# A helical minibinder against a Clostridiaceae HD domain-containing protein

The target, an HD domain-containing protein: MERVNYILNSPKYKAYLSQIEACEADRIYCKHDLKHFLDVARIAYIMVLEEHIQISKEVVYATAILHDIGRFKQYEDGTPHNEASYDIAKALLKEANFDEVESDKVLNAILNHRNDKQSGFDYILYKSDKISRDCYACKATLTCNWNEEKRNYNIKY

The starting binder: QSFEEMKREVREEIEDALRELRRSPNWDPEKEKALQRMLKELDTIKDDEELDDLAFIVRRRRKRVA

A model of the two together, with the target as the first chain:
């Protein structure tokens, strides 16, 4: 986990997290913060292990902590968050010494994490992002716009 | 509320935000472009969480224009 911790401890990554937090200060549910990113990472890695997918723990965790890191750009200028996250992730992965094969897995998953028709690791990232939200304990249940059937009232991982 | 109903509501909010911006003394081309990007992105969104995320951003921008 050395390379994942390198990214987490970098001044750039910390600054991006702080910018997202500032943009979402008035948001009471489904925030995009490190707690969420780590929940996604853990659920995704459990799925990887259960489905016997050959992908390293560092690649899974790097993908999760980076997949929404560009969201502050969407607040700033409307850039789609997956595109902004892709650009930021590409630079941070290089700085943390992820090779081209590893980086491509991360970057493809980031670009595609909005599409439920993916398979393999890209689908796992998509699904773990959706099921990581704890609707069971959500304070905004009465005002939530999600279809009731799509909300996470049961623990799955 | 169905996903398609929510999507229509978010589209209306973006269009309202554009109308409000265009009447505002604080209009500038970058703010216009940001809302236009969100309107284009809306067509690609297929899940409730991403739609709600976009709605939050649009509502936040409307408050800042007002």
């Amino acid at each position: 986990m050395e390379r994942v911790n390198y990214i987490l401890n970098s001044p750039k990554y910390k600054a991006y997290l702080s910018q997202i937090e500032a943009c979402e200060a008035d948001r009471i549910y489904c925030k995009h913060d490190l707690k969420h990113f780590l929940d996604v990472a853990r659920i995704a890695y459990i799925m990887v292990l259960e489905e016997h997918i050959q992908i390293s723990k560092e690649v899974v965790y790097a993908t999760a902590i980076l997949h929404d890191i560009g969201r502050f750009k969407q607040y700033e200028d409307g850039t789609p968050h997956n595109e902004a996250s892709y650009d930021i992730a590409k630079a941070l992965l290089k700085e943390a010494n992820f090779d081209e094969v590893e980086s491509d897995k991360v970057l493809n998953a980031i670009l595609n994490h909005r599409n439920d028709k993916q398979s393999g690791f890209d689908y796992i990232l998509y699904k773990s992002d959706k099921i990581s939200r704890d609707c069971y304990a959500c304070k905004a249940t009465l005002t939530c716009n999600w279809n009731e059937e799509k909300r996470n009232y049961n623990i799955k991982y | 509320q169905s996903f398609e109903e929510m999507k229509r509501e978010v589209r209306e909010e973006i269009e309202d935000a554009l109308r409000e911006l265009r009447r505002s003394p604080n209009w500038d081309p970058e703010k216009e472009k940001a809302l236009q990007r969100m309107l284009k992105e809306l067509d690609t969104i297929k899940d409730d969480e991403e739609l709600d995320d976009l709605a939050f951003i649009v509502r936040r921008r409307r408050k800042r224009v007002a």

The 66-residue binder meets the target mainly through helices 2 and 3. Helix 2 lies along the target's Gln74–Pro80 stretch. Helix 3 begins with acidic residues facing target Lys130, Arg133 and Trp146, then runs past target Arg27 to Tyr75. All structures and binding outcomes here are computed, not measured. Each mutant is built on the baseline, the best design so far.

## Around the target's Gln74–Pro80 stretch

The first mutant is p.Ala34Glu/p.Glu41His/p.Arg60Tyr, and it is predicted to bind worse. Binder His41 keeps the hydrogen bond to target Gln74 but loses the salt bridge to Arg114. Binder Tyr60 packs where arginine did, without its hydrogen bond to the target Cys23 backbone, and binder position 34 still rests on target Asp77. Either lost polar contact could matter.

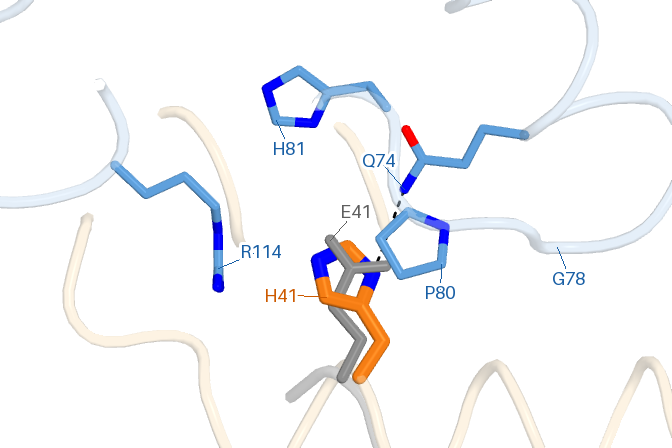
The p.Glu41His swap, old side chain gray and new orange, with target residues including Gln74, Pro80 and Arg114 in blue. Each close-up shows one of several predicted models, with close polar atoms joined by dashes; the text counts only contacts that most of the models share.

With p.Arg61Tyr, the binder is expected to bind more strongly, and this becomes the baseline. The helix 3 arginine bonded to the target Tyr75 backbone, whereas tyrosine only grazes Tyr75 and Glu76. The benefit may be indirect: binder Glu50 and Arg60 gain salt bridges to target Lys130 and Asp26, and binder Arg64 reaches the target Glu76 backbone.

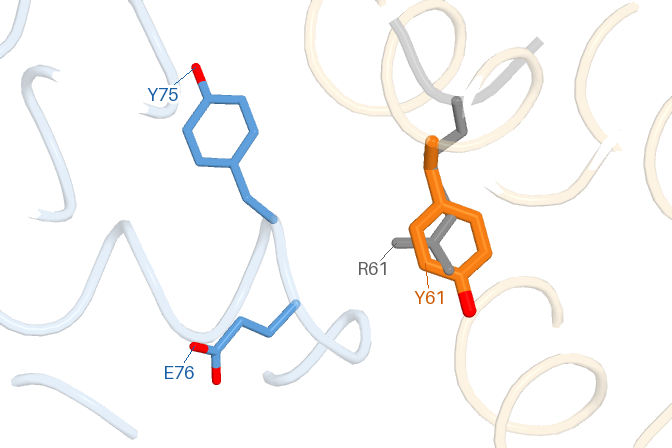
The p.Arg61Tyr swap beside target Tyr75 and Glu76.

Computed against the baseline, p.Thr44Glu/p.Ile45Ala/p.Ile57Met comes out about level and is not kept. Binder Met57 covers target Gln74 and Tyr75 as isoleucine did, one hydrophobic side chain standing in for another. Binder Glu44 loses threonine's hydrogen bond to target Arg114, which binder position 45 only skims either way.

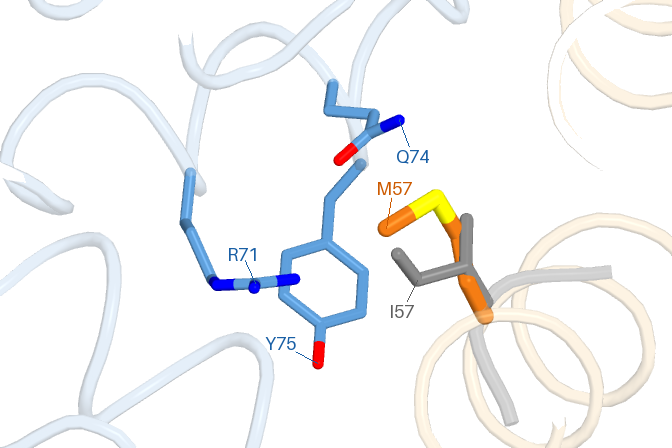
The p.Ile57Met swap with target Arg71, Gln74 and Tyr75.

Make p.Asp48Glu/p.Tyr61Arg/p.Arg64Gln, and the baseline remains the better predicted binder. Binder Glu48 gains a salt bridge to target Lys150 but gives up a backbone hydrogen bond to Asn147. Binder Gln64 lets go of target Glu76, and position 61 reverts, undoing a favorable swap despite regaining backbone bonds. The individual effects cannot be separated here.

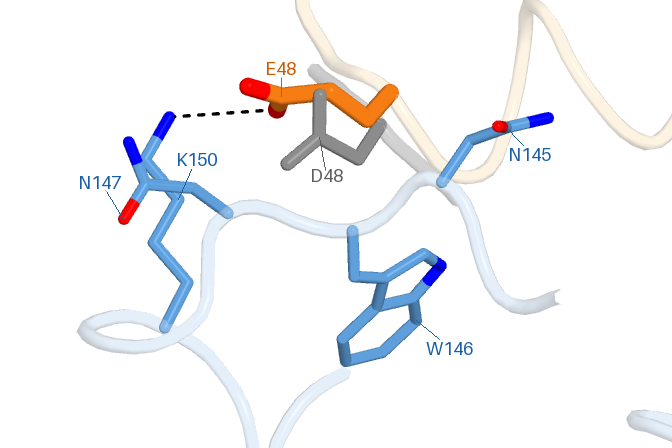
The p.Asp48Glu swap with target Trp146, Asn147 and Lys150.

As for p.Lys63Arg, it is predicted to bind about the same, so lysine stays. Near the end of helix 3, arginine forms a salt bridge to target Asp26 where lysine had no lasting partner. An ion pair at the rim may barely repay the cost of shedding water.

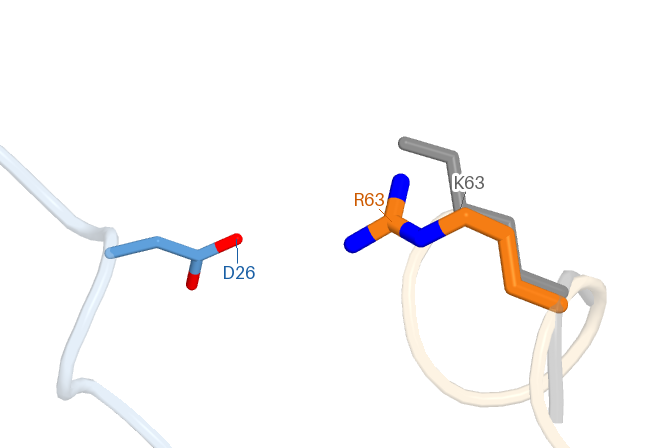
The p.Lys63Arg swap with target Asp26.

Given p.Glu41Gln, the binder is expected to hold about as strongly, and the baseline stands. The neutral amide keeps the bond to target Gln74, adds one to the Gly78 backbone and lies against Pro80. That may offset the lost salt bridge to target Arg114.

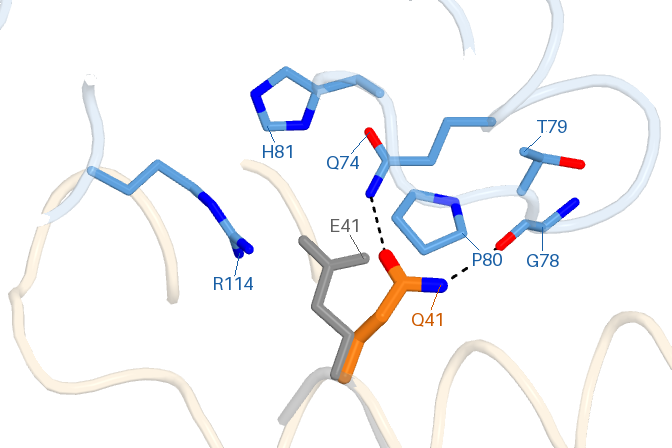
The p.Glu41Gln swap among target Gln74, Gly78, Pro80 and Arg114.

For p.Arg37Ser/p.Glu50Tyr/p.Arg60Phe, the computed effect on binding is strongly negative. Each swap removes charge pairing: binder Arg37 with target Asp77, binder Glu50 with target Arg114 and Lys130, and binder Arg60 with target Asp26. The aromatic rings still pack and serine bonds to the target Gly78 backbone, but this apparently falls well short of compensating.

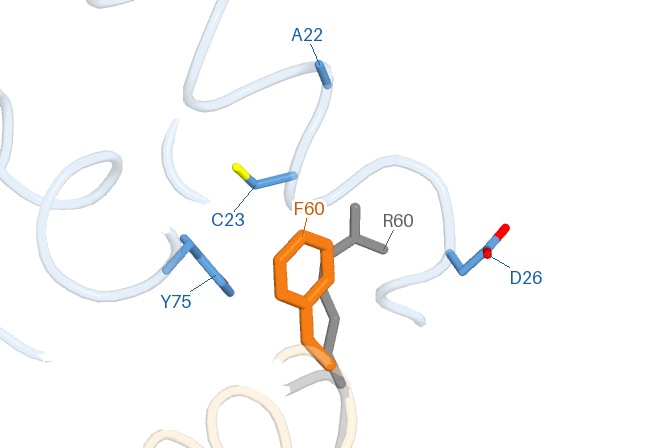
The p.Arg60Phe swap with target Cys23, Asp26 and Tyr75.

## The basic patch around target Trp146

Introduce p.Glu41Gln/p.Asp48Glu/p.Glu49Asp, and the mutant is predicted to outperform the baseline, so all three swaps carry forward. At the start of helix 3, the longer Glu48 lies along target Asn145, Trp146 and Asn147 and reaches Lys150. The binder's shorter Asp49 keeps the salt bridges to target Lys130 and Arg133 without crowding Asp129, plausibly easing repulsion.

Binder Asp47 also picks up target Trp146 and Lys150, while binder Gln41 again trades target Arg114 for Gly78 and Pro80. Since that glutamine alone made little difference, the acidic pair is the likelier source of the gain.

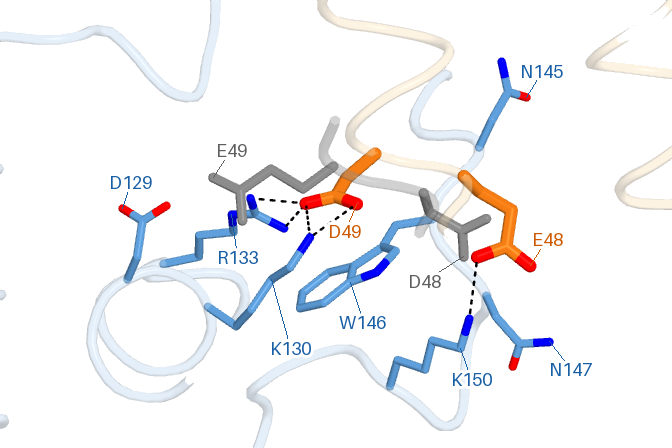
The p.Asp48Glu/p.Glu49Asp swaps with target Asp129, Lys130, Arg133, Trp146 and Lys150.

## Helix 2 at target Gly78, and the supporting residues

The p.Met38Leu mutant is predicted to bind far worse. Both side chains sit against target Gly78, so the local contact does not explain it. Branched leucine may seat helix 2 differently from flexible methionine: farther off, binder Asp47 and Arg64 lose their hydrogen bonds to target Trp146 and Glu76.

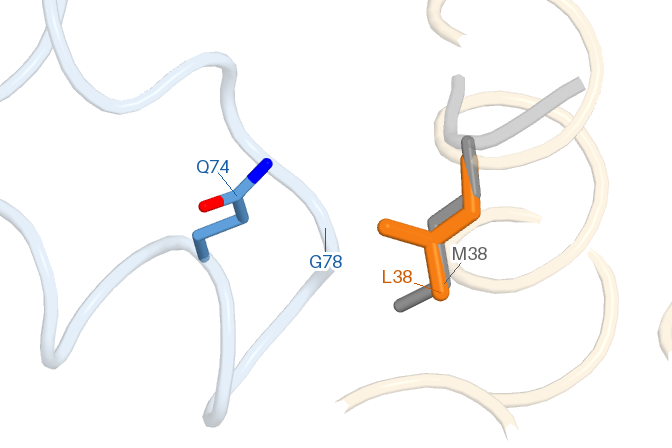
The p.Met38Leu swap with target Gln74 and Gly78.

With p.Ile45Ala, the binder is expected to bind much less strongly. Neither residue, in the loop before helix 3, keeps hold of the target, yet binder Met38, Glu48 and Glu50 each lose a contact. Isoleucine may brace this region, though that would depend on context, since alanine was tolerated alongside other swaps on an earlier baseline.

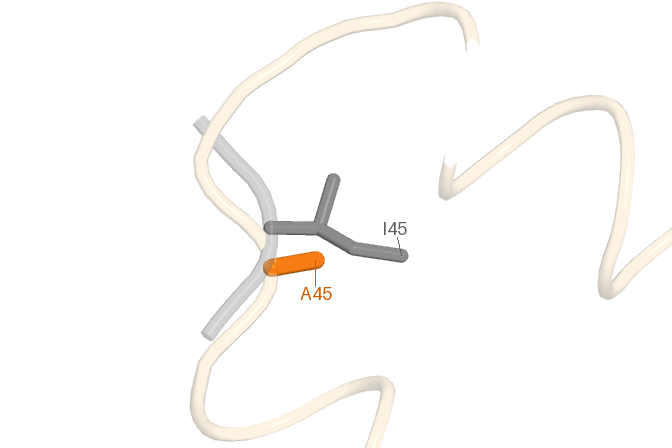
The p.Ile45Ala swap, with no target residue near enough to draw.

Set against the baseline, p.Met38Leu/p.Val58Ala/p.Lys63Arg gives a large computed loss in binding. Binder Leu38 only brushes target Gln74 and Gly78, and the bridge from binder Arg63 to target Asp26 does not rescue the mutant. Binder position 58 stays off the target, so any effect there is presumably internal.

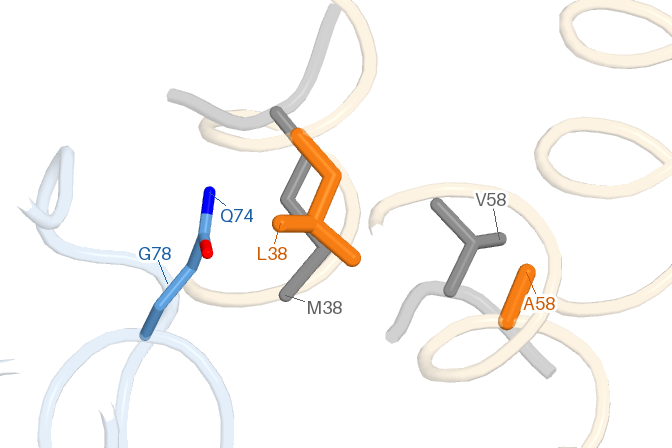
The p.Met38Leu/p.Val58Ala swaps with target Gln74 and Gly78.

If p.Ala17Thr/p.Met38Leu/p.Lys40Ala goes in, the baseline is still the better predicted binder. Binder positions 17 and 40, in helices 1 and 2, have no stable target partner before or after. Leucine still meets target Gly78, but hydrogen bonds to target Trp146 and the Asn145 and Glu76 backbones disappear.

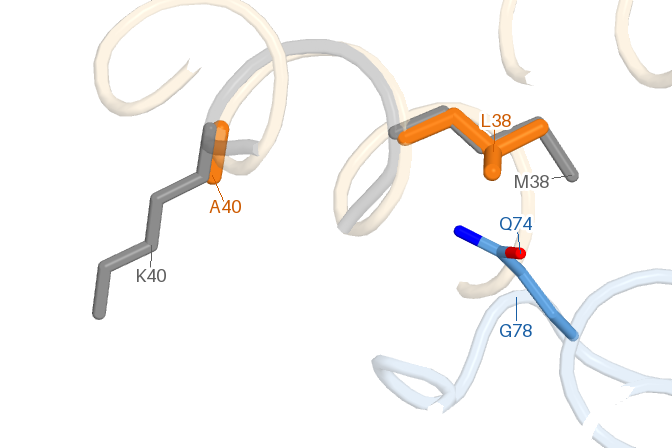
The p.Met38Leu/p.Lys40Ala swaps with target Gln74 and Gly78.

Turning to p.Ile14Phe/p.Met38Leu/p.Lys63Arg, modelled binding is worse. Phe14 adds bulk to binder helix 1 without engaging the target. Leucine packs against target Gln74 and Gly78 and arginine pairs with Asp26, but binder Asp47 loses its bonds to target Trp146 and Lys150, which may outweigh those gains.

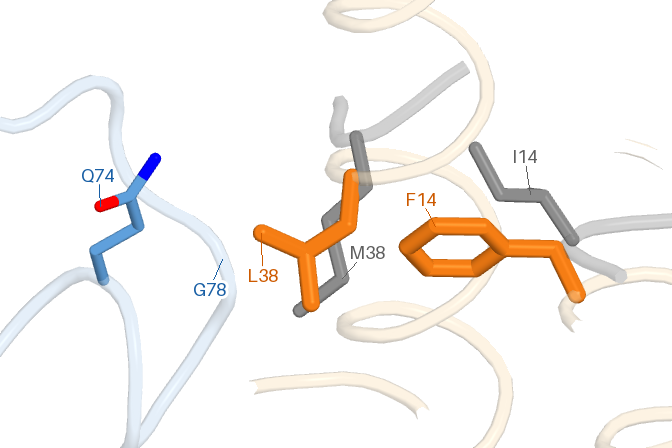
The p.Ile14Phe/p.Met38Leu swaps with target Gln74 and Gly78.

Carrying p.Met38Leu/p.Lys63Arg/p.Arg64Leu, the binder is expected to bind less strongly. Its Leu64 side chain cannot donate arginine's hydrogen bond to the target Glu76 backbone. Binder Leu38 and Arg63 meet target Gly78 and Asp26, and the hydrogen bond to target Trp146 is again missing.

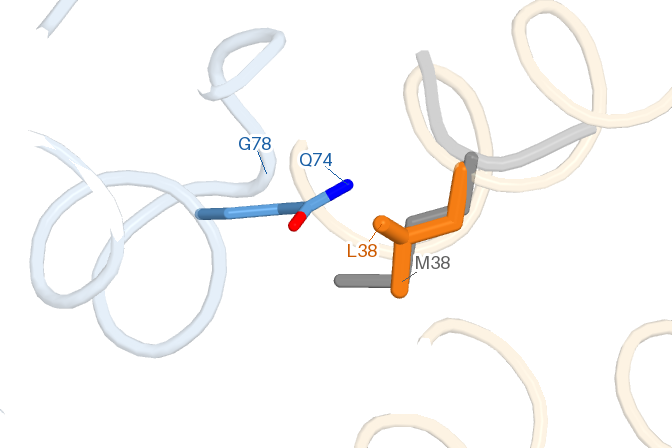
The p.Met38Leu swap near target Gln74 and Gly78.

The computed outcome for p.Met38Leu/p.Val58Ala/p.Ala66Gln is negative for binding. Binder Ala58 and the terminal Gln66 find no target partner, and leucine makes only glancing contact with target Gln74 and Gly78. Like the earlier Leu38 mutants, this one loses the bond from binder Asp47 to target Trp146, suggesting a shared shift in seating.

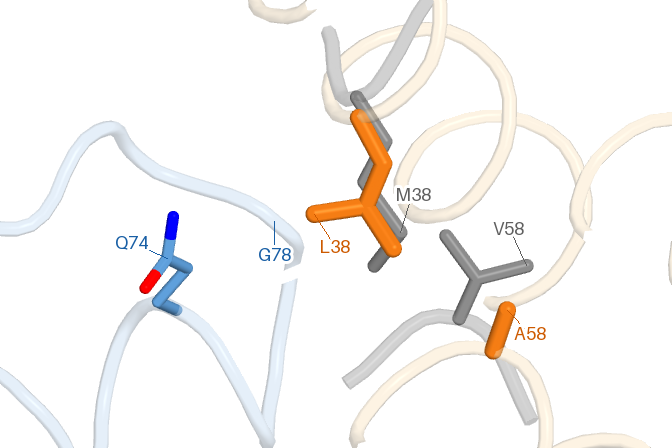
The p.Met38Leu/p.Val58Ala swaps, shown with target Gln74 and Gly78.

## The start of helix 3, and helix 1

Apply p.Glu48Asn/p.Asp49Asn/p.Glu50Leu, and the baseline is by far the better predicted binder. These three binder positions lose their salt bridges to target Lys150, Lys130 and Arg133. The neutral replacements still touch target Asn145, Trp146 and Arg114, so this patch seems to need complementary charge as well as contact.

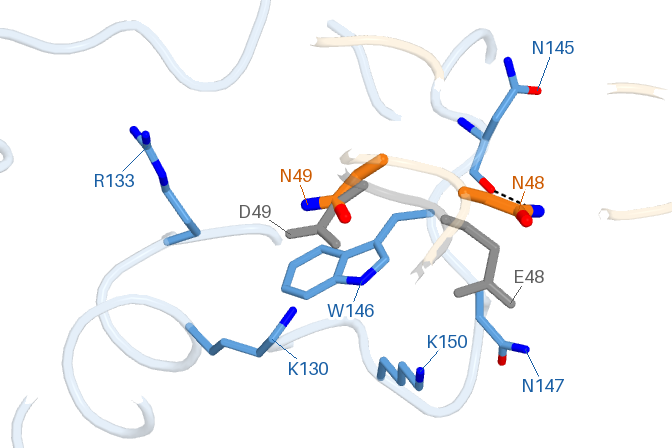
The p.Glu48Asn/p.Asp49Asn swaps with target Lys130, Arg133, Trp146 and Lys150.

The p.Glu48Asp mutant is predicted to bind worse. Aspartate keeps the charge and recovers the bond to the target Asn147 backbone, but, one methylene shorter, it loses the Lys150 salt bridge and the packing against Asn145. This isolates binder position 48 and suggests that reach matters there.

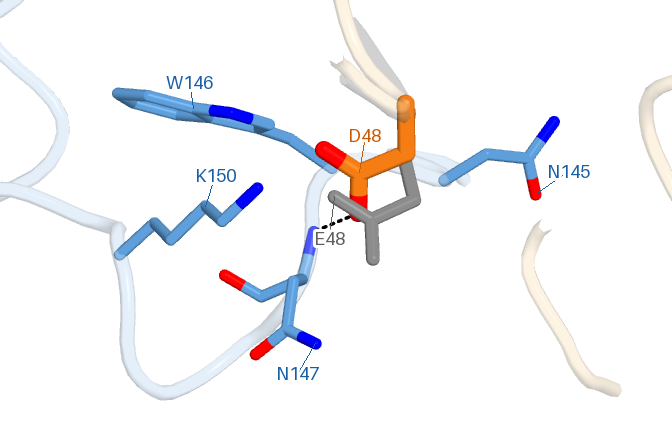
The p.Glu48Asp swap with target Asn145, Trp146, Asn147 and Lys150.

With p.Asp16Glu, the binder is expected to bind about as strongly, and the swap is not kept. This helix 1 position engages the target with neither acid, so a conservative change plausibly goes unnoticed.

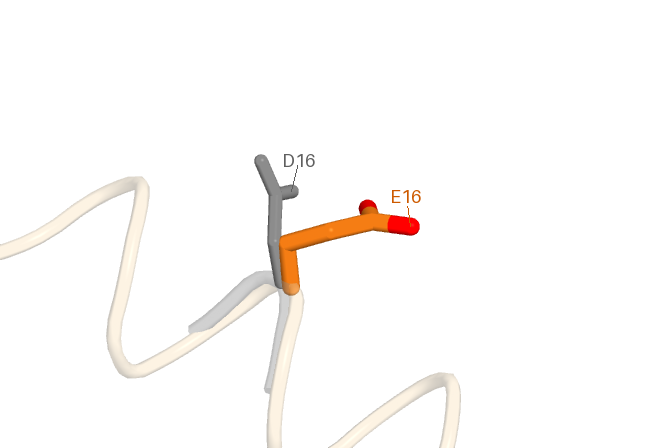
The p.Asp16Glu swap, with no target residue near enough to draw.

## The whole interface

The best design is p.Glu41Gln/p.Asp48Glu/p.Glu49Asp/p.Arg61Tyr, predicted to bind far better than the start, with a confidently modelled interface.

Its sequence: QSFEEMKREVREEIEDALRELRRSPNWDPEKEKALQRMLKQLDTIKDEDELDDLAFIVRRYRKRVA

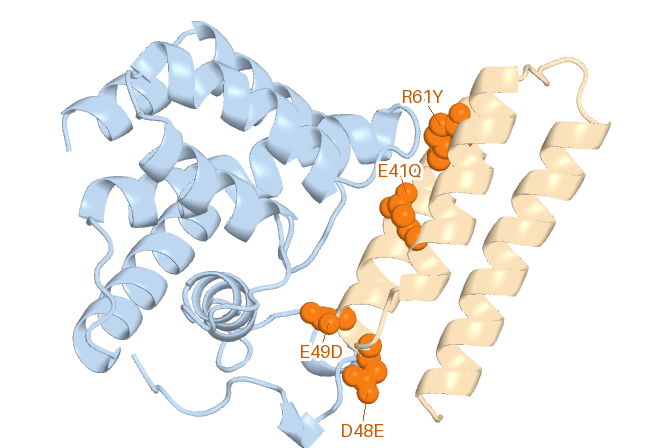
The final complex, target pale blue and binder pale orange, with side chains that differ from the start as orange spheres.

The predictions favor an acidic run at binder positions 47–50, facing target Lys130, Arg133 and Lys150. Glutamate's length is preferred at 48, while aspartate at 49 fits but is never tested alone. Binder Asp52 and Asp53 continue the polar face toward target Asn145, Arg27 and Arg71, and hydrophobic binder Phe56 and Ile57 cover target Tyr75. Of these four, only 57 is varied.

Farther along the binder, the favored design has tyrosine at 61 and arginines at 60 and 64 to bond with the target backbone. On helix 2 it has Arg37 and Met38 against target Asp77 and Gly78, with glutamine or glutamate at 41 serving target Gln74.

The predictions argue against leucine at binder position 38, trimming Ile45 in this setting, neutralizing the acidic run, or stripping the charges from 37, 50 and 60 together. An extra salt bridge from position 63 brings no clear predicted gain.